Q: The target is ferritin from Actinomycetes: MAKTRKFAELLQNQIRHEFTAAQQYTALAVWFDARDLPRLAKRFYRQSIEERNHALAMVRYLLDRNEPVSIPGTGEVRNDFSSVHEAIELALAQERAVTADIEAMAKAARLEEDYLGEQFVHWFLKEQVEEVSRMSTLLTVVERAGGNLFEVENHLFREQGTETEDAPDMPPVAGGKL
The starting binder is: MKSENEELFERIIKLLEEFIEVYQKMLKEAEEKGDDSAAGRIKAILENLISDKAYVMSKARRQLERARR

The two are predicted to dock like this:
């Protein structure tokens, strides 16, 4: 009753998680870049920008509601991996964890009857289905390549221009979507 | 046996179904009160939720079909 978890508090915490995800994807991109895997590197540099856009959409939402917003530091990220497979496994696990966070936000908005919050979070639920699907597919490609990293890079080259974009109707991004 | 992805997608679909049920109840209440303005707004929200659910179901199905190939 007096302890009702507020949607806005979860959203503020999620801003940290989204910025942390962006930083983690930059670390993955740099790791791939250092190993001369340029298409994997490019994919994760772009993914980092998408996660920053997610964080700033949440910032924009709080600003539009005249709510306080803080820009937090990030959590720790991993910089070392034993294989491309391990790096992609971490990316998939991170997307699943973010999905669970978004589900918790959706439940909080419902319990509080925060219908604007519910509408806002619906976009992220759709986006997380895309994110989990994309990372799962990439992991499958890595597994089927059987250690042939050129096959992974060729797969990414062939998919260029046919990749699915963000889910439709992304909320406004503070400072504009990059 | 359900994969982690299948379980995740099912949880998201269930959340959307629960939202739809809430708004269906609200629509019924607005219609019983004769509040046509509220009923119209609730109908628009329901249409969006139903579309969102269909989108998620379609993406989930396509991802599972790709995994079989």
């Amino acid at each position: 009753m007096a302890k009702t978890r507020k949607f806005a508090e979860l959203l503020q915490n999620q801003i940290r998680h989204e910025f942390t995800a962006a930083q983690q994807y930059t670390a993955l991109a740099v790791w791939f870049d250092a190993r001369d895997l340029p298409r994997l590197a490019k994919r994760f540099y772009r993914q980092s920008i998408e996660e920053r856009n997610h964080a700033l959409a949440m910032v924009r939402y709080l600003l539009d509601r005249n709510e306080p917003v803080s820009i937090p530091g990030t959590g720790e990220v991993r910089n070392d991996f034993s294989s491309v497979h391990e790096a992609i496994e971490l990316a998939l696990a991170q997307e699943r964890a973010v999905t669970a966070d978004i589900e918790a936000m959706a439940k909080a908005a419902r319990l509080e009857e925060d219908y604007l919050g519910e509408q806002f979070v619906h976009w992220f639920l759709k986006e997380q289905v895309e994110e989990v699907s994309r990372m799962s597919t990439l992991l499958t490609v890595v597994e089927r390549a059987g250690g042939n990293l050129f096959e992974v890079e060729n797969h990414l080259f062939r998919e260029q221009g046919t990749e699915t974009e963000d889910a439709p109707d992304m909320p406004p991004v503070a400072g504009g979507k990059l | 046996m359900k994969s982690e992805n299948e379980e995740l997608f099912e949880r998201i679909i269930k959340l959307l179904e629960e939202f739809i049920e809430v708004y269906q109840k609200m629509l019924k209440e607005a219609e019983e009160k004769g509040d046509d303005s509220a009923a119209g707004r609730i109908k628009a929200i329901l249409e969006n939720l139903i579309s969102d659910k269909a989108y998620v179901m379609s993406k989930a199905r396509r991802q599972l079909e790709r995994a079989r190939r």

A: All structures and outcomes here are computed predictions, untested by experiment.

Q: Binder L8 rests on target R96, T99 and V132, binder Y23 meets target Y115 and E118, and binder D52 pairs with target K126. What affinity change is expected for L8->Y, Y23->F and D52->N?

A: A large predicted decrease, with no reliable pose, so the starting binder remains the baseline. Crowding at position 8 or losing a hydrogen-bonding hydroxyl and a salt bridge could be responsible.

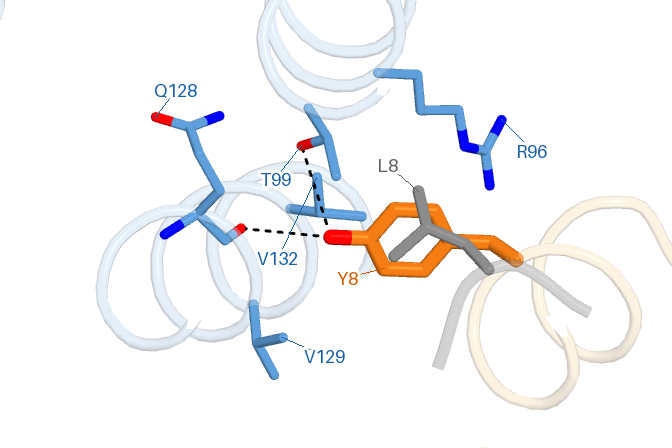
L8->Y is shown near target R96, T99 and V132, with the old side chain gray, the new orange and target residues blue. The close-ups each come from a single predicted structure, whose polar contacts are dashed; some don't hold up in repeat predictions, and the text doesn't count them.

Q: Binder F9 lies beside L8 against target V129 and V132, while binder R69 grazes target R144. True or false: L8->F, F9->H and R69->L weaken binding.

A: True, predicted binding weakens, and the baseline stays. F8 reaches target T99, V129 and V132, and L69 makes a backbone hydrogen bond with target R144, but H9 only brushes target V129. Polar histidine may cover the valines poorly.

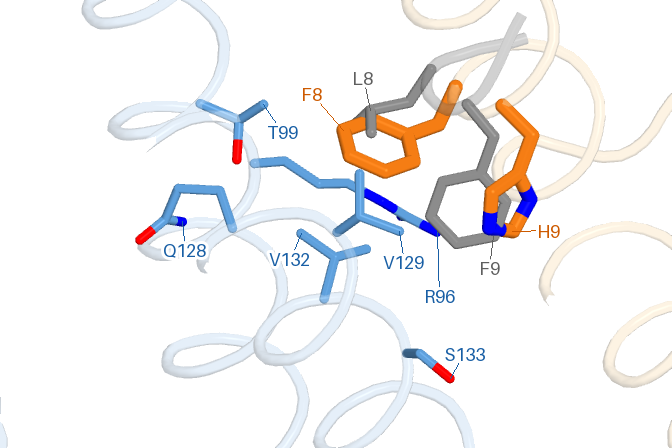
L8->F and F9->H are shown near target T99, V129 and V132.

Q: Binder F19 touches target A106, R110, E118 and H122, and binder Q63 touches target S133. With F19->L and Q63->E, would binding get stronger?

A: Yes, it is predicted to strengthen, and this mutant becomes the baseline. L19 keeps target E118 and H122, while E63 has no lasting partner. The smaller leucine may let the first helix settle differently, since binder L15 gains a backbone hydrogen bond with target R110 and binder L16 reaches target H122.

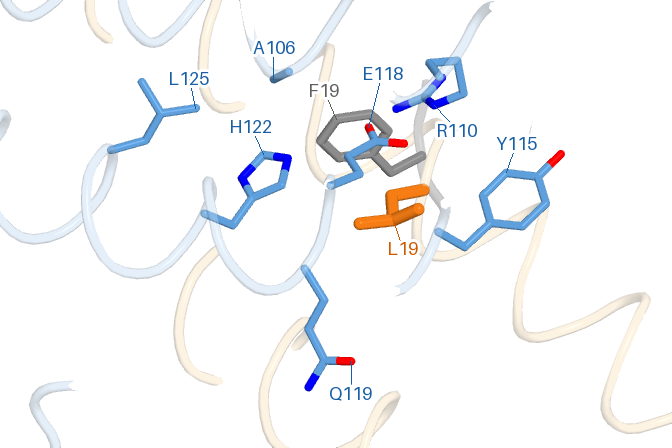
F19->L is shown near target A106, R110, E118 and H122.

Q: Binder N5 hydrogen-bonds to target R96 and S136, binder L15 and L19 contact target K107, R110, E118 and H122, and binder K59 lies on target V129 and S133. With N5->D, L15->N, L19->H and K59->E, would the complex be more or less stable?

A: Much less stable in the prediction, with no dependable placement, so the baseline holds. Making both leucines polar plausibly strips away hydrophobic packing, though the new acids may contribute.

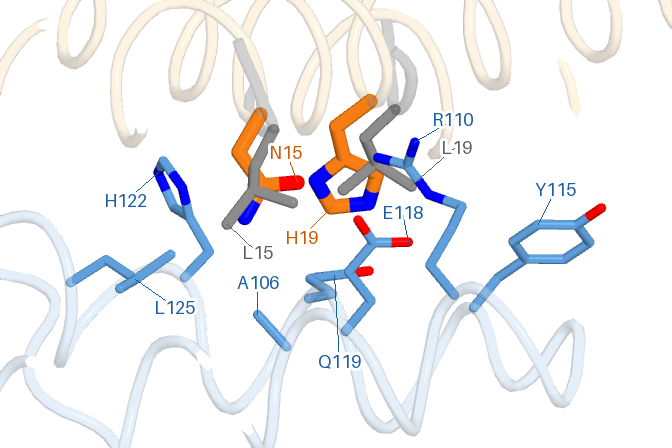
L19->H and L15->N are shown near target R110, E118 and H122.

Q: Binder F9 covers the target valines, while binder I12, L16 and I45 touch target L125, H122 and Q119, respectively. Does the mutant with F9->A, I12->T, L16->I and I45->D outperform the baseline?

A: No, their predicted binding is alike, and the replacements are dropped. A9 scarcely reaches target V129, but binder T12 and L8 pick up that residue, perhaps compensating for the missing ring. I16 and D45 keep their predecessors' partners.

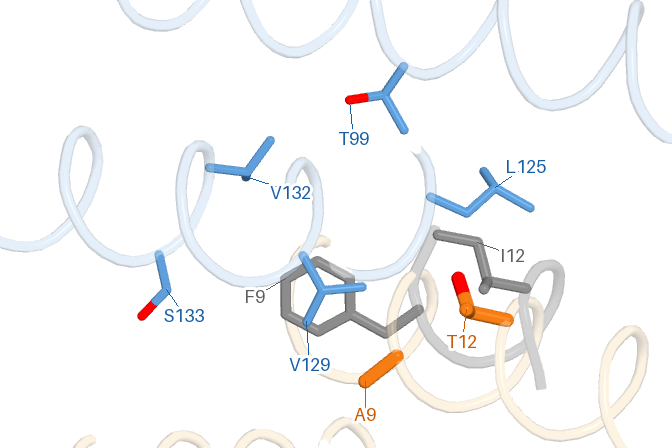
I12->T and F9->A are shown near target L125, V129 and V132.

Q: Binder Y23 hydrogen-bonds to the backbone of target Y115, binder D52 pairs with target K126, and binder Y55 meets target K126, V129 and E130. What affinity change is expected for Y23->H, D52->I and Y55->F?

A: A large predicted increase, making this the baseline. H23 hydrogen-bonds to target R110 and E118, I52 lies against target H122 and K126, and F55 trades a hydrogen bond to target E130 for packing. Covering the lysine's hydrocarbon stem may be worth more than pairing with its exposed charge, though no replacement can be credited alone.

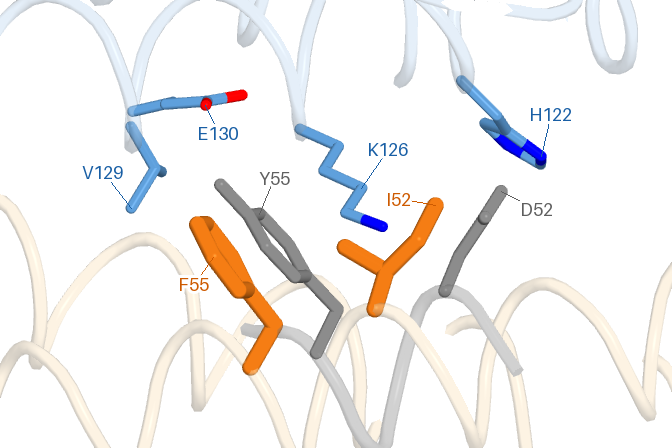
Y55->F and D52->I are shown near target H122, K126, V129 and E130.

Q: Binder N5 hydrogen-bonds to target R96 and S136, binder L8 sits on target R96, T99 and V132, and binder R66 hydrogen-bonds to target T137. True or false: N5->G, L8->P and R66->S weaken binding.

A: True, modelled binding is weaker, leaving the baseline unchanged. None of the new residues holds a contact, and glycine and proline probably also loosen the first helix.

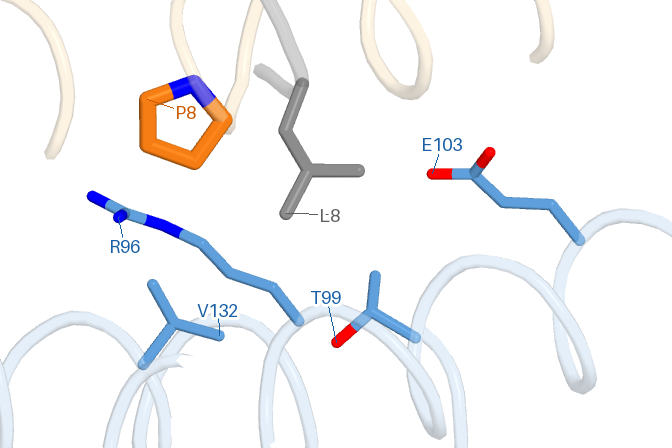
L8->P is shown near target R96, T99 and V132.

Q: Binder N5 has those same bonds, I42 has no regular partner, and I12 touches target E103 and V129. Binder R69 sits near the similarly charged target R144. With N5->T, I12->V, I42->V and R69->Q, would binding get stronger?

A: Yes, computed binding strengthens, and this becomes the baseline. T5 keeps the bond to target R96, V12 meets target E103 and L125, V42 stays uninvolved, and Q69 grazes target R144. Relief of charge repulsion may help, as may a new hydrogen bond from binder E63 to target S136.

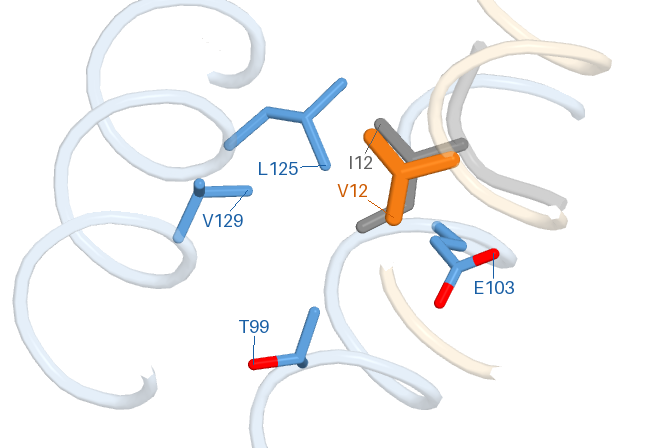
I12->V is shown near target E103, L125 and V129.

Q: Binder E4 pairs with target R96, and binder F9 covers target V129, V132 and S133. Binder M26 touches target R110, and binder I45 touches target Y115 and Q119. With E4->Y, F9->V, M26->D and I45->R, would the complex be more or less stable?

A: Far less stable, by prediction, so the baseline stands. The binder shifts, with R45 reaching target L116 and Q119. Y4 cannot form the salt bridge, V9 retains only target V129, and D26 disengages, losses that probably add up.

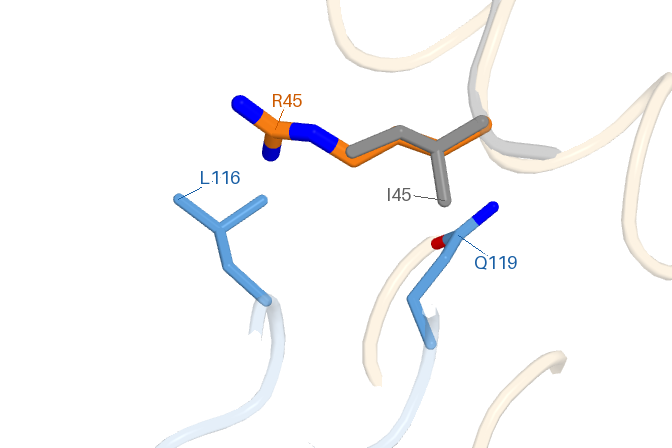
I45->R is shown near target L116 and Q119, with the old binder laid onto the new pose.

Q: Binder R41 and I45 share target Y115, and binder R66 now hydrogen-bonds to target S136, T137 and T140. Does the mutant with R41->Y, I45->F and R66->I outperform the baseline?

A: No, it is predicted to underperform and is set aside. Y41 keeps target Y115, while F45 lies on target E118, Q119 and H122. I66 touches target T140 and R144 but lacks arginine's side-chain hydrogen bonds, a likely cost beside so many hydroxyls.

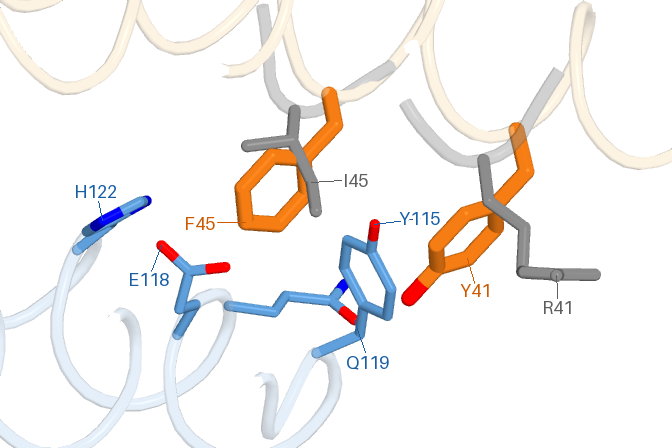
I45->F and R41->Y are shown near target Y115, Q119 and H122.

Q: Binder R11 forms a salt bridge with target E103, while binder A44 has no consistent contact. What affinity change is expected for R11->S and A44->G?

A: A large predicted decrease, without a trustworthy pose, so neither is kept. Serine cannot supply the charge, and glycine may destabilize the second helix.

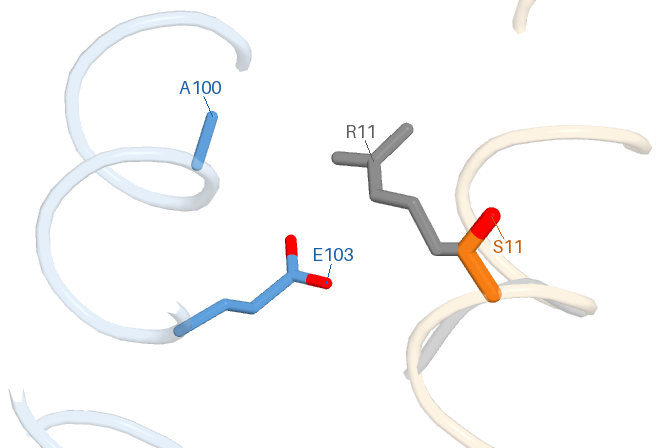
R11->S is shown near target A100 and E103, with the mutant laid onto the baseline's pose.

Q: Binder E4 pairs with target R96, and binder F55 covers target K126, V129 and E130. True or false: E4->D and F55->M weaken binding.

A: False; predicted binding barely shifts, and the baseline stays. D4 keeps the salt bridge and M55 the same packing partners, suggesting that chemical character matters more than exact shape here.

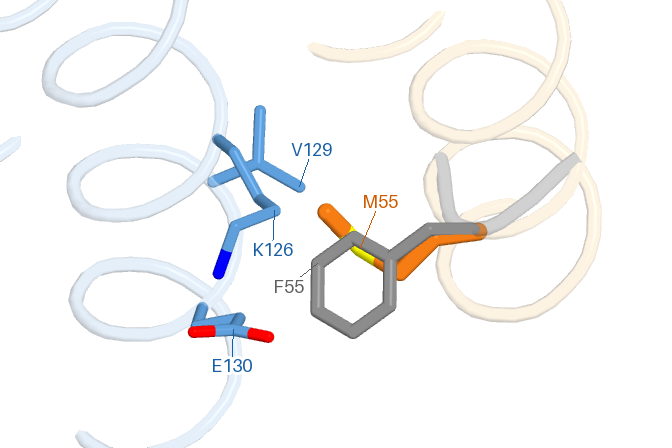
F55->M is shown near target K126, V129 and E130.

Q: Binder E4, F9 and M26 meet target R96, the valine patch and R110, respectively. With E4->D, F9->K and M26->L, would binding get stronger?

A: No, it is predicted to weaken sharply, and the mutant is dropped. D4 again keeps its bridge, while L26 only skims target R110. K9 hydrogen-bonds to target S133 but loses target V132, and a charge beside the valines is probably costly.

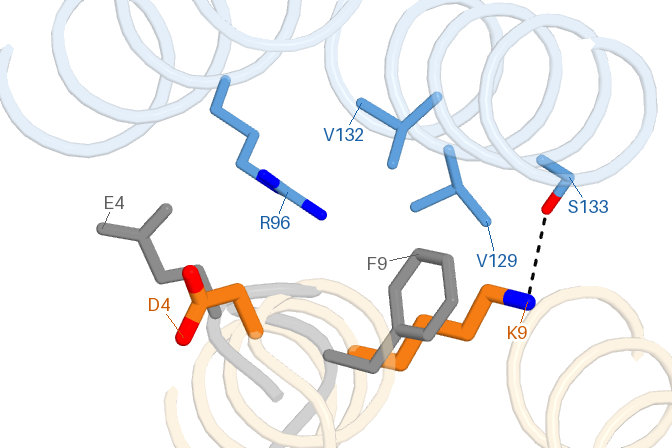
F9->K and E4->D are shown near target R96, V129, V132 and S133.

Q: Binder R11 pairs with target E103, and binder L19 now rests on target R110. With R11->S and L19->D, would the complex be more or less stable?

A: Less stable as modelled, so the baseline holds. S11 hydrogen-bonds to target E103 and D19 forms a salt bridge with target R110, but binder V22, H23 and M26 lose contacts with that arginine. The new polar pairings apparently fail to repay what is lost.

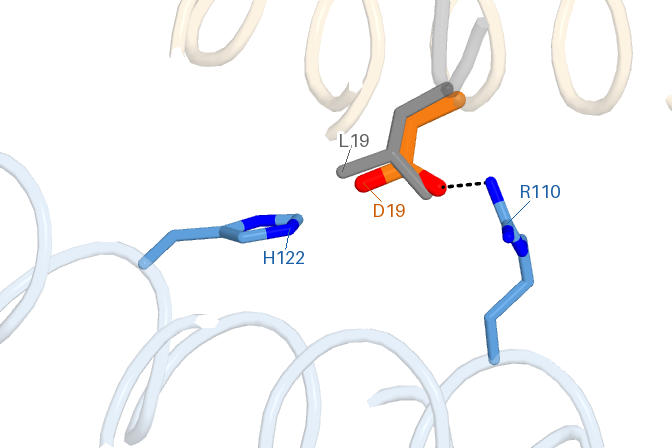
L19->D is shown near target R110 and H122.

Q: With binder R11 on target E103 and binder I45 on target Y115 and Q119, does the mutant with R11->K and I45->Y outperform the baseline?

A: No, predicted binding falls far short, and neither is kept. K11 hardly reaches target E103, and Y45 retains only target Q119. Charge alone may not substitute for arginine's reach, though tyrosine's bulk could also hurt.

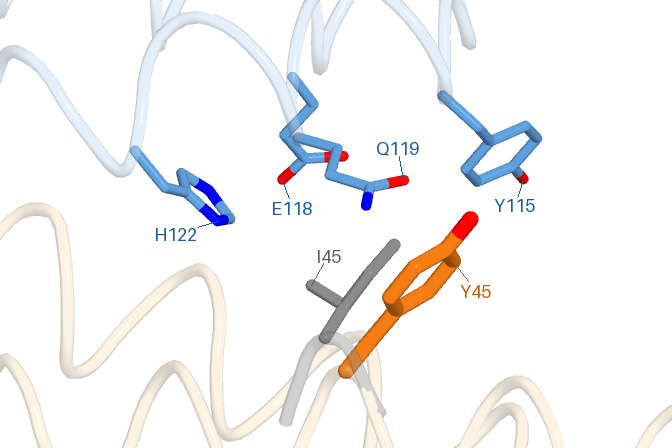
I45->Y is shown near target Y115, E118, Q119 and H122.

Q: Binder R11 and M26 contact target E103 and R110, respectively. What affinity change is expected for R11->N and M26->H?

A: A predicted decrease, leaving the baseline in place. N11 merely brushes target E103, as H26 does target R110 and Y115. Both are probably too short to preserve the original interactions.

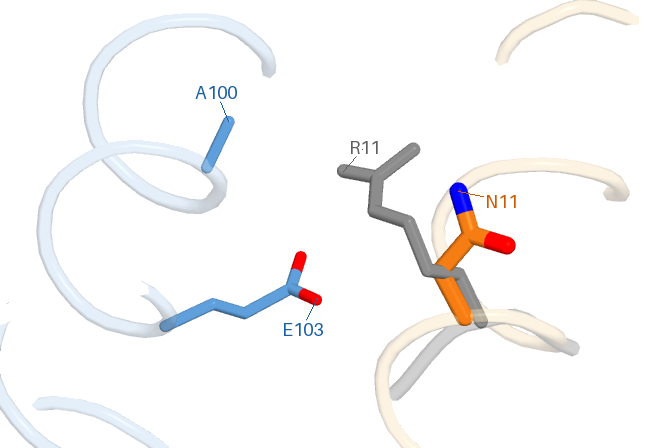
R11->N is shown near target A100 and E103.

Q: Which design is best overall?

A: The one carrying N5->T, I12->V, F19->L, Y23->H, I42->V, D52->I, Y55->F, Q63->E and R69->Q, predicted to bind far better than the start, with a confidently modelled interface: MKSETEELFERVIKLLEELIEVHQKMLKEAEEKGDDSAAGRVKAILENLISIKAFVMSKARRELERARQ

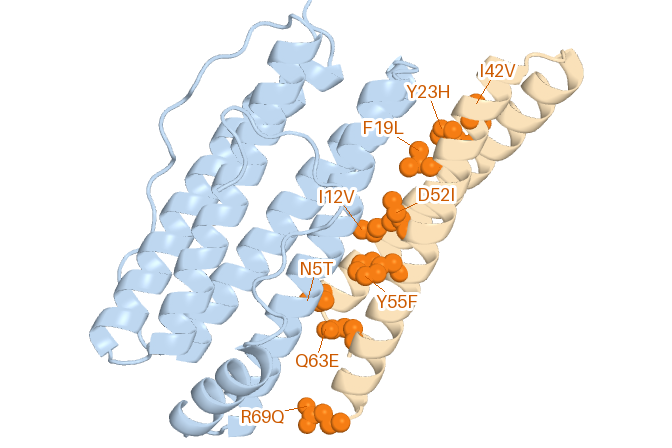
The final complex shows the target in pale blue and the binder in pale orange, with changed side chains as orange spheres.

Q: What does this target want from a binder?

A: The predictions favor a hydrophobic center on two helices: binder L8, F9, V12 and L16 against target T99, L125, V129 and V132, and binder I52 and F55 (or M55) over target K126. They also favor nonpolar binder L15, L19 and M26 along target K107 and R110, and binder I45 by target Y115 and Q119.

Around that center, they favor an acid at binder position 4 for target R96, binder R11 for target E103, binder H23 for target R110 and E118, and binder R66 for target S136, T137 and T140.

They disfavor binders with glycine or proline introduced into the helices, aromatics at 8, histidine or lysine at 9, polar residues at 19, or bulkier residues at 45. Because every mutant combines replacements, these individual preferences remain inferences.